# Refining a nanobody against a bifunctional RNase H/acid phosphatase

Target sequence, from a Microgenomates group bifunctional RNase H/acid phosphatase: MSTLTIHTDGGSRGNPGPAACAAVFLNPDREVVYSTSRYLGHTTNNEAEYRGVILALETILADLNKYSEFSSLQFVLDSELVVFQLTGRYKIKNTNLQQLATTTHQLIRQINKPTSFTHVKRHLNTLPDELLNQELDRH

Starting nanobody sequence: QVQLVESGGGLVQAEGSLRLSCLVSGDVSRPYIMGWYRQAPGKQREFVARILSGGNTKYADSVRGRFTISKDNSKKTLYLQMGSLQPEDTAVYYCRLLTDLPYWGQGTQVTVSS

Backbone model:
Amino acid sequence: MSTLTIHTDGGSRGNPGPAACAAVFLNPDREVVYSTSRYLGHTTNNEAEYRGVILALETILADLNKYSEFSSLQFVLDSELVVFQLTGRYKIKNTNLQQLATTTHQLIRQINKPTSFTHVKRHLNTLPDELLNQELDRH
Amino acid sequence: QVQLVESGGGLVQAEGSLRLSCLVSGDVSRPYIMGWYRQAPGKQREFVARILSGGNTKYADSVRGRFTISKDNSKKTLYLQMGSLQPEDTAVYYCRLLTDLPYWGQGTQVTVSS
Repeated sequence: MSTLTIHTDGGSRGNPGPAACAAVFLNPDREVVYSTSRYLGHTTNNEAEYRGVILALETILADLNKYSEFSSLQFVLDSELVVFQLTGRYKIKNTNLQQLATTTHQLIRQINKPTSFTHVKRHLNTLPDELLNQELDRH
Repeated sequence: QVQLVESGGGLVQAEGSLRLSCLVSGDVSRPYIMGWYRQAPGKQREFVARILSGGNTKYADSVRGRFTISKDNSKKTLYLQMGSLQPEDTAVYYCRLLTDLPYWGQGTQVTVSS
């Protein structure tokens, strides 16, 4: 079994404010095999966090052959709220976050690989954080 | 811990070439991203190029096709091959290593005369 580990992050300057997200893809040897970021316009921190996960899932779905060697996906985020909402531990009251969670699960179903979500402390998620800030600095 | 030392900067005429080197000392574990940034007088530091630990590269639009980033793991060295240099490329060039902490080199001056 070979797992693709995906660190994602999203954030805004102001809440809401100018926002971006990023994803960093690690193979089992912890090599960075891909990274990407996206400017999101004006949005909230929580929406940006979801958009980071969606960005990664869209990337995988757009090139399934490239990622076919991986039998499972492990997402790593520093957002406890997003992880617990996606795993069903928290109810999602916000309509925008409900839509984003629904989109996330739809993409997971289309990819059709076992997928897990893990919350980590912020200092353990520095790579996507740096990339999203670079994205924000360009705008 | 980790230190980054840039070299290879200098004065060169337009259309000329330079190769920058960044020697990485200390133990660097995966995952990491390495890159080059530059800062011209009176401007903010800007992205030039980055290379992933797995080898994938990305370039700023202003340097794509003219600059090549590479690394040599055995020498612990990051390179930036700069060709077709123009006066607008004049800047201090910084090596960056991102792992659990961001590290910066002290910079090396590149000056392109017309």

The site on the target comprised a loop bearing Glu31 and Val32, the strand from Val33 to Ser37, and a helix bearing Leu127, Glu130, Leu131 and Gln134. Of the nanobody's three binding loops, CDR1 met the target's loop and nearby leucines, CDR2 lay by the strand, and CDR3 faced the helix.

All structures and binding outcomes were computed, not measured. Residues were numbered sequentially along each chain, without an antibody numbering scheme. Each mutant was built on the best design so far, called the template.

## 1. Tyrosine 32 to phenylalanine and leucine 52 to phenylalanine

Binder Tyr32 in CDR1 only grazed target Val32, while Leu52 in CDR2 rested against target Val32 and Tyr34. As a result of the two swaps, much predicted affinity was lost. No reliable pose emerged, and this mutant alone could not show which swap was responsible.

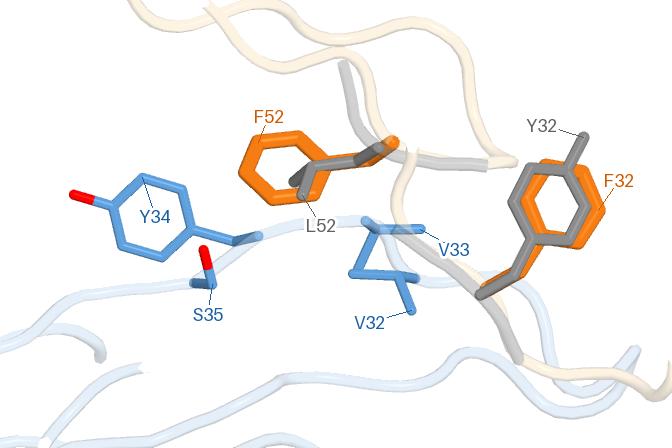
Leucine 52 and tyrosine 32, each swapped to phenylalanine, near target Val32 and Tyr34, with old side chains gray, new ones orange and target residues blue. Throughout, dashed lines are the polar contacts of just the one model drawn; the discussion ignores those that don't recur across predictions.

## 2. Leucine 52 to phenylalanine and asparagine 56 to serine

The same replacement of Leu52 was paired with a swap at CDR2's Asn56, which brushed target Val33. Against the template, this mutant lost heavily on predicted affinity. Its placement was uncertain, leaving no contacts to interpret.

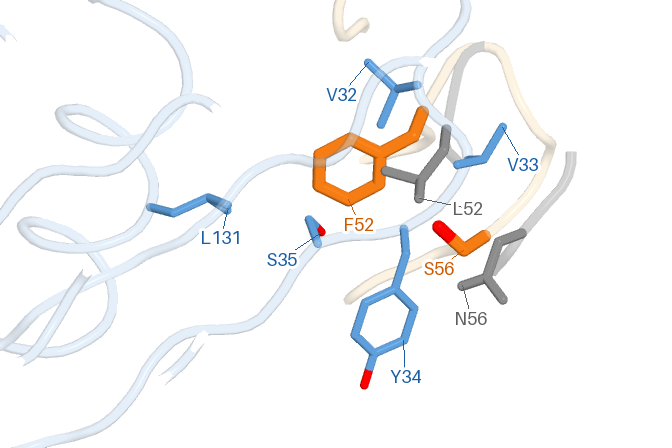
Leucine 52 to phenylalanine and asparagine 56 to serine, near target Val32 through Ser35.

## 3. Proline 31 to isoleucine and proline 102 to alanine

Pro31 in CDR1 nestled against target Leu26 and Leu127, whereas Pro102 in CDR3 had no lasting target contact. Per the model, the pair probably lowered affinity sharply. No dependable complex was found. Proline restricts the backbone, so either swap may have loosened a loop.

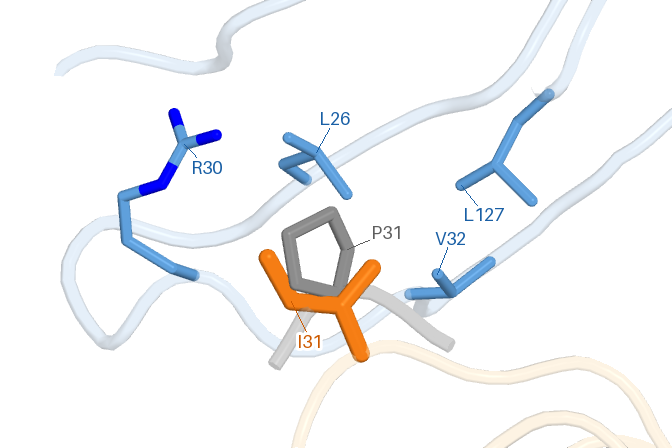
Proline 31 to isoleucine, near target Leu26 and Leu127.

## 4. Leucine 52 to phenylalanine

Here only the leucine lying against target Val32 and Tyr34 was changed. The predicted effect was strongly unfavorable for binding. Again the pose was unresolved, but this swap sufficed to cause a large loss, perhaps because the rigid ring was too bulky beside the strand.

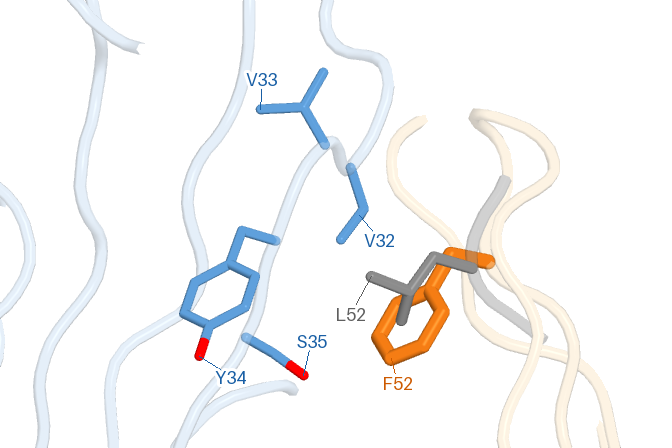
Leucine 52 to phenylalanine, near target Val32 and Tyr34.

## 5. Tyrosine 32 to phenylalanine

This swap removed just the hydroxyl from binder Tyr32, which scarcely reached target Val32. Were it adopted, the target was expected to be held far more weakly. No trustworthy pose resulted, and the faint original contact did not explain so large a loss.

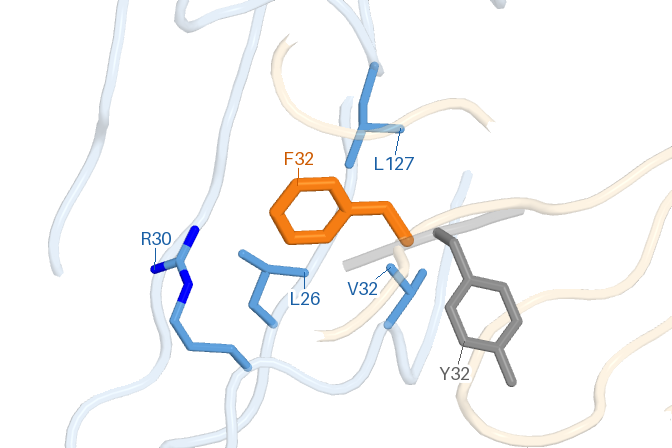
Tyrosine 32 to phenylalanine, near target Val32 and Leu127.

## 6. Leucine 52 to valine

Binder Leu52, in contact with target Val32 and Tyr34, gave way to a shorter hydrophobic residue. As a result, much predicted affinity was gained, and this mutant became the template.

Val52 kept target Val32 but released Tyr34. Elsewhere, binder Ile33 reached target Val32, framework Phe47 met target Gln134, and binder Arg50 formed a hydrogen bond to target Ser37. Binder Ser53 lost a hydrogen bond to the backbone of target Val32, and binder Leu98 left target Leu127. The smaller side chain may have let the surrounding residues settle into a better fit.

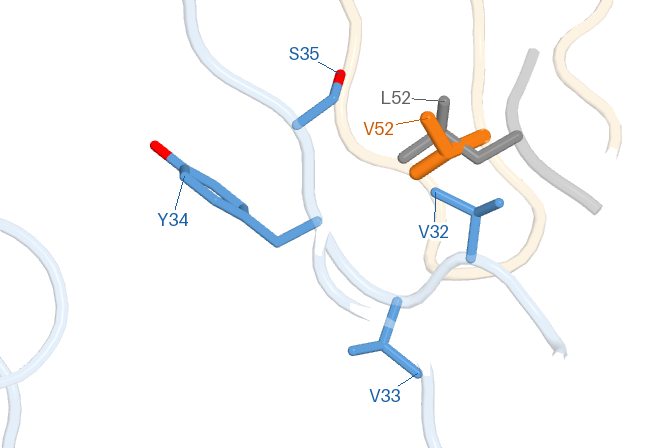
Leucine 52 to valine, near target Val32 and Tyr34.

## 7. Arginine 30 to tyrosine

In CDR1, binder Arg30 formed a salt bridge with target Glu31, hydrogen-bonded to the backbone of target Asp29, and lay against target Arg30 and Glu31. Against the template, the tyrosine mutant lost by a wide margin on computed affinity. Tyr30 retained only the packing with target Arg30, suggesting that a neutral ring could not replace a positive charge beside this loop's acidic residues.

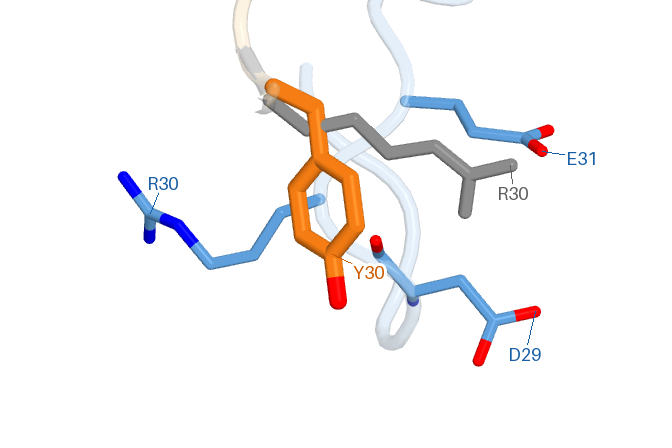
Arginine 30 to tyrosine, near target Asp29, Arg30 and Glu31.

## 8. Arginine 96 to histidine

Arg96 in CDR3 made a salt bridge with Glu130 on the target helix. Per the model, histidine probably reduced affinity greatly. His96 only skimmed target Glu130 and Gln134, and contacts shifted elsewhere, with binder Phe47 leaving Gln134. Histidine, shorter and mostly uncharged, presumably could not sustain the ion pair.

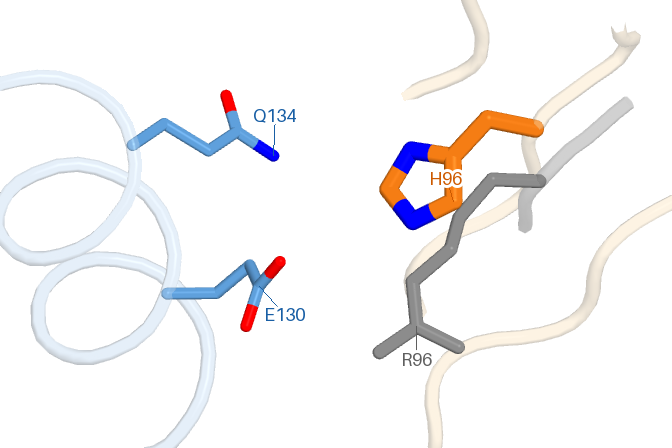
Arginine 96 to histidine, near target Glu130 and Gln134.

## 9. Tyrosine 32 to glutamate and leucine 98 to isoleucine

Binder Tyr32 lightly touched target Val32 and Leu127, and Leu98 in CDR3 leaned on target Glu130. The modelled effect was highly unfavorable for binding. No credible pose was obtained. A charge near hydrophobic residues or altered branching in CDR3 could have been responsible, but neither was tested alone.

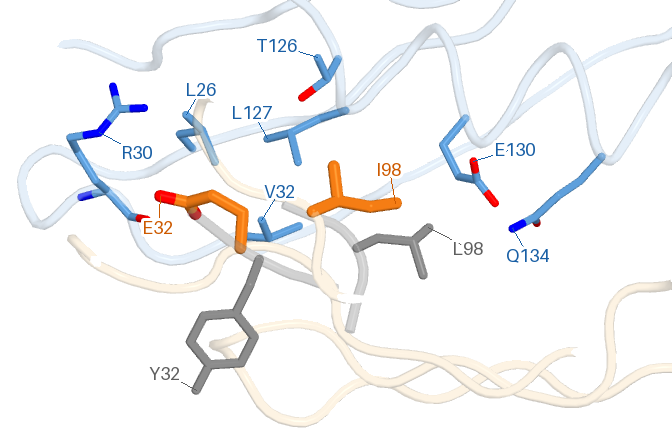
Leucine 98 to isoleucine and tyrosine 32 to glutamate, near target Val32, Leu127 and Glu130.

## 10. Isoleucine 33 to tyrosine

Ile33 in CDR1 occupied a hydrophobic patch formed by target Val24, Val32 and Leu131. With tyrosine adopted, the target was predicted to be held much more weakly. The nanobody could not be placed with confidence, possibly because the patch lacked room for a large ring with a polar tip.

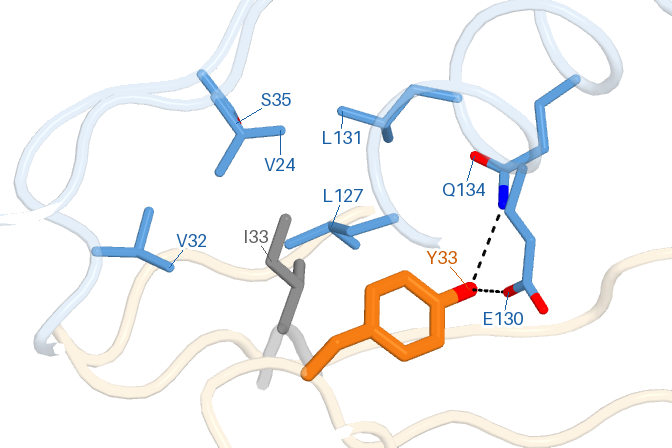
Isoleucine 33 to tyrosine, near target Val24, Val32 and Leu131.

## 11. Serine 53 to threonine and glycine 54 to serine

Both CDR2 residues made backbone-to-backbone hydrogen bonds with target Val32. As a result of the swaps, predicted affinity was gained, and both joined Val52 in the template.

Thr53 preserved its backbone bond and added packing against target Glu31. Ser54 instead engaged target Val33, touching it and bonding to its backbone, while binder Arg50 gained a hydrogen bond to target Ser35. The slightly larger side chains likely fitted the strand edge more closely, though neither swap could be credited separately.

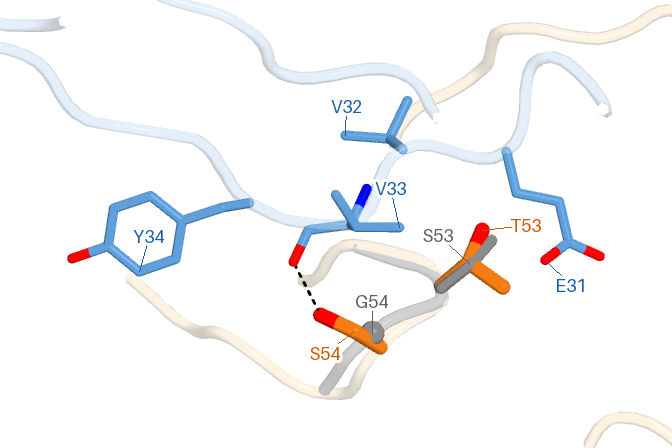
Glycine 54 to serine and serine 53 to threonine, near target Glu31 through Tyr34.

## 12. Arginine 30 to lysine and valine 52 to asparagine

Binder Arg30 held the target loop from Asp29 to Glu31, and binder Val52 sat against target Val32. Against the template, this mutant fell far behind on predicted affinity. It gave no reliable pose. Lysine offered fewer hydrogen bond donors, and asparagine put a polar amide at a hydrophobic contact, so either might have contributed.

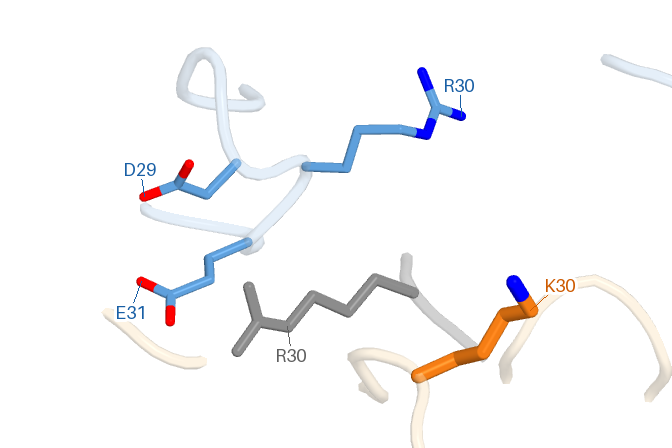
Arginine 30 to lysine, with the mutant laid onto the earlier design's pose, near target Asp29, Arg30 and Glu31.

## 13. Arginine 50 to lysine

Arg50 in CDR2 spanned strand and helix, hydrogen-bonding to target Ser35, Ser37 and Gln134 and resting on Leu131. Per the model, lysine probably cut affinity severely. Lys50 kept only the Ser35 bond. Despite new contacts elsewhere, binder Ile33 also lost target Val24, Leu127 and Leu131. Charge alone was apparently insufficient without arginine's broad guanidinium group, which can reach several partners at once.

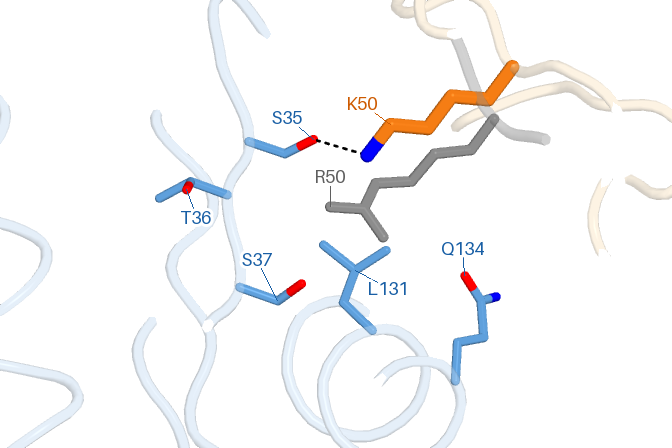
Arginine 50 to lysine, near target Ser35, Ser37, Leu131 and Gln134.

## 14. Isoleucine 33 to valine

In this template, binder Ile33 contacted target Val24, Val32, Leu127 and Leu131. The computed effect of trimming it by one carbon was unfavorable for binding. The valine reached only target Val32 and Leu127. Together with the tyrosine mutant, this suggested a patch closely matched to isoleucine's size.

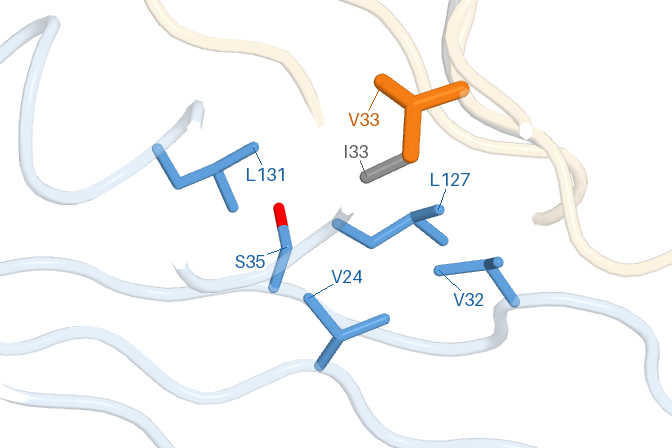
Isoleucine 33 to valine, near target Val24, Val32, Leu127 and Leu131.

## 15. Threonine 53 to glycine

Binder Thr53 pressed against target Glu31 and paired its backbone with that of target Val32. Were glycine adopted, the target was expected to be held far less tightly. Gly53 lost both contacts and merely grazed target Gln134. Binder Arg30 lost its salt bridge, and binder Arg50 and Ser54 lost hydrogen bonds to the strand. Glycine's flexibility may have let the nanobody slip out of position.

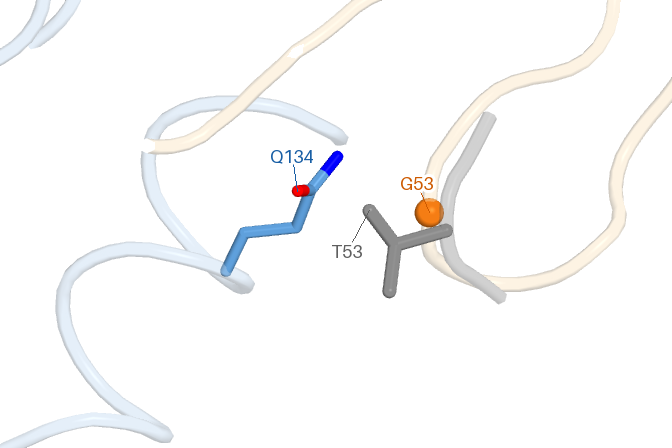
Threonine 53 to glycine, with the old binder laid onto the new pose, near target Gln134.

## 16. Arginine 96 to threonine

A short, neutral residue replaced the binder arginine that paired with target Glu130. As a result, a great deal of predicted affinity was lost. Thr96 made no stable target contact, and although CDR2 gained contacts, binder Ile33 withdrew from target Val24, Leu127 and Leu131. As with histidine, the missing salt bridge was the likely cause.

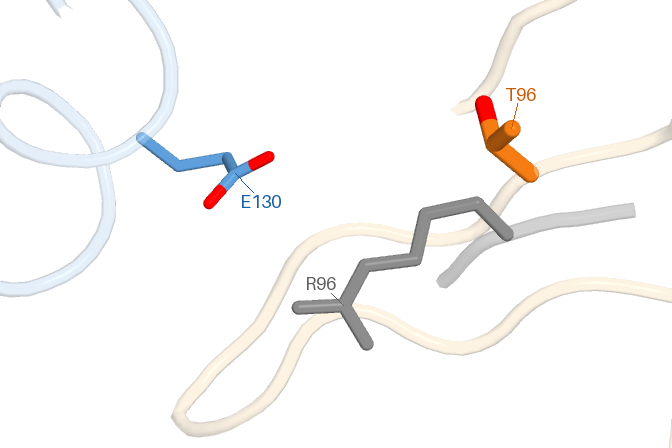
Arginine 96 to threonine, near target Glu130.

## The final design and what the target favored

The best design was mutant 11, carrying leucine 52 to valine, serine 53 to threonine and glycine 54 to serine. It was predicted to bind far better than the starting nanobody, with a confidently modelled interface.

Final sequence: QVQLVESGGGLVQAEGSLRLSCLVSGDVSRPYIMGWYRQAPGKQREFVARIVTSGNTKYADSVRGRFTISKDNSKKTLYLQMGSLQPEDTAVYYCRLLTDLPYWGQGTQVTVSS

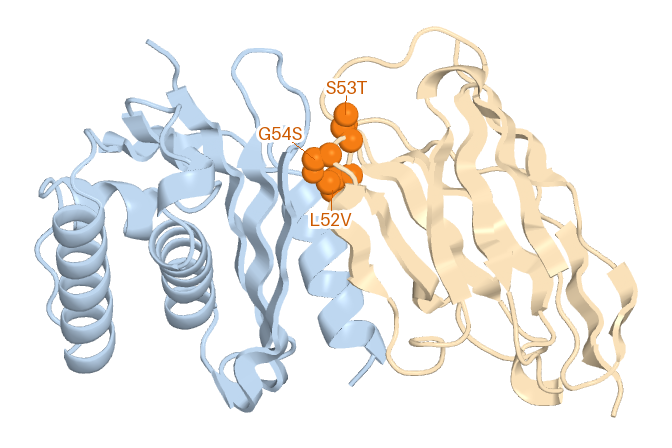
The whole final complex, with the target pale blue, the binder pale orange and side chains differing from the start as orange spheres.

The predictions favored arginine at three binder positions: 30 facing target Glu31, 50 bridging the strand serines and the helix, and 96 facing target Glu130. They preferred isoleucine at 33 for the hydrophobic patch, compact valine at 52 against target Val32, and the small hydroxyl-bearing pair Thr53 and Ser54 along the strand edge. They also favored keeping binder Tyr32, for reasons its contacts did not reveal.

The predictions argued against bulky rings at binder positions 33 and 52, a shorter side chain at 33, glycine at 53, neutral residues at 30 and 96, and even lysine at 50. Overall, they favored small adjustments to the fit of CDR2 that left the arginine contacts and hydrophobic packing in place.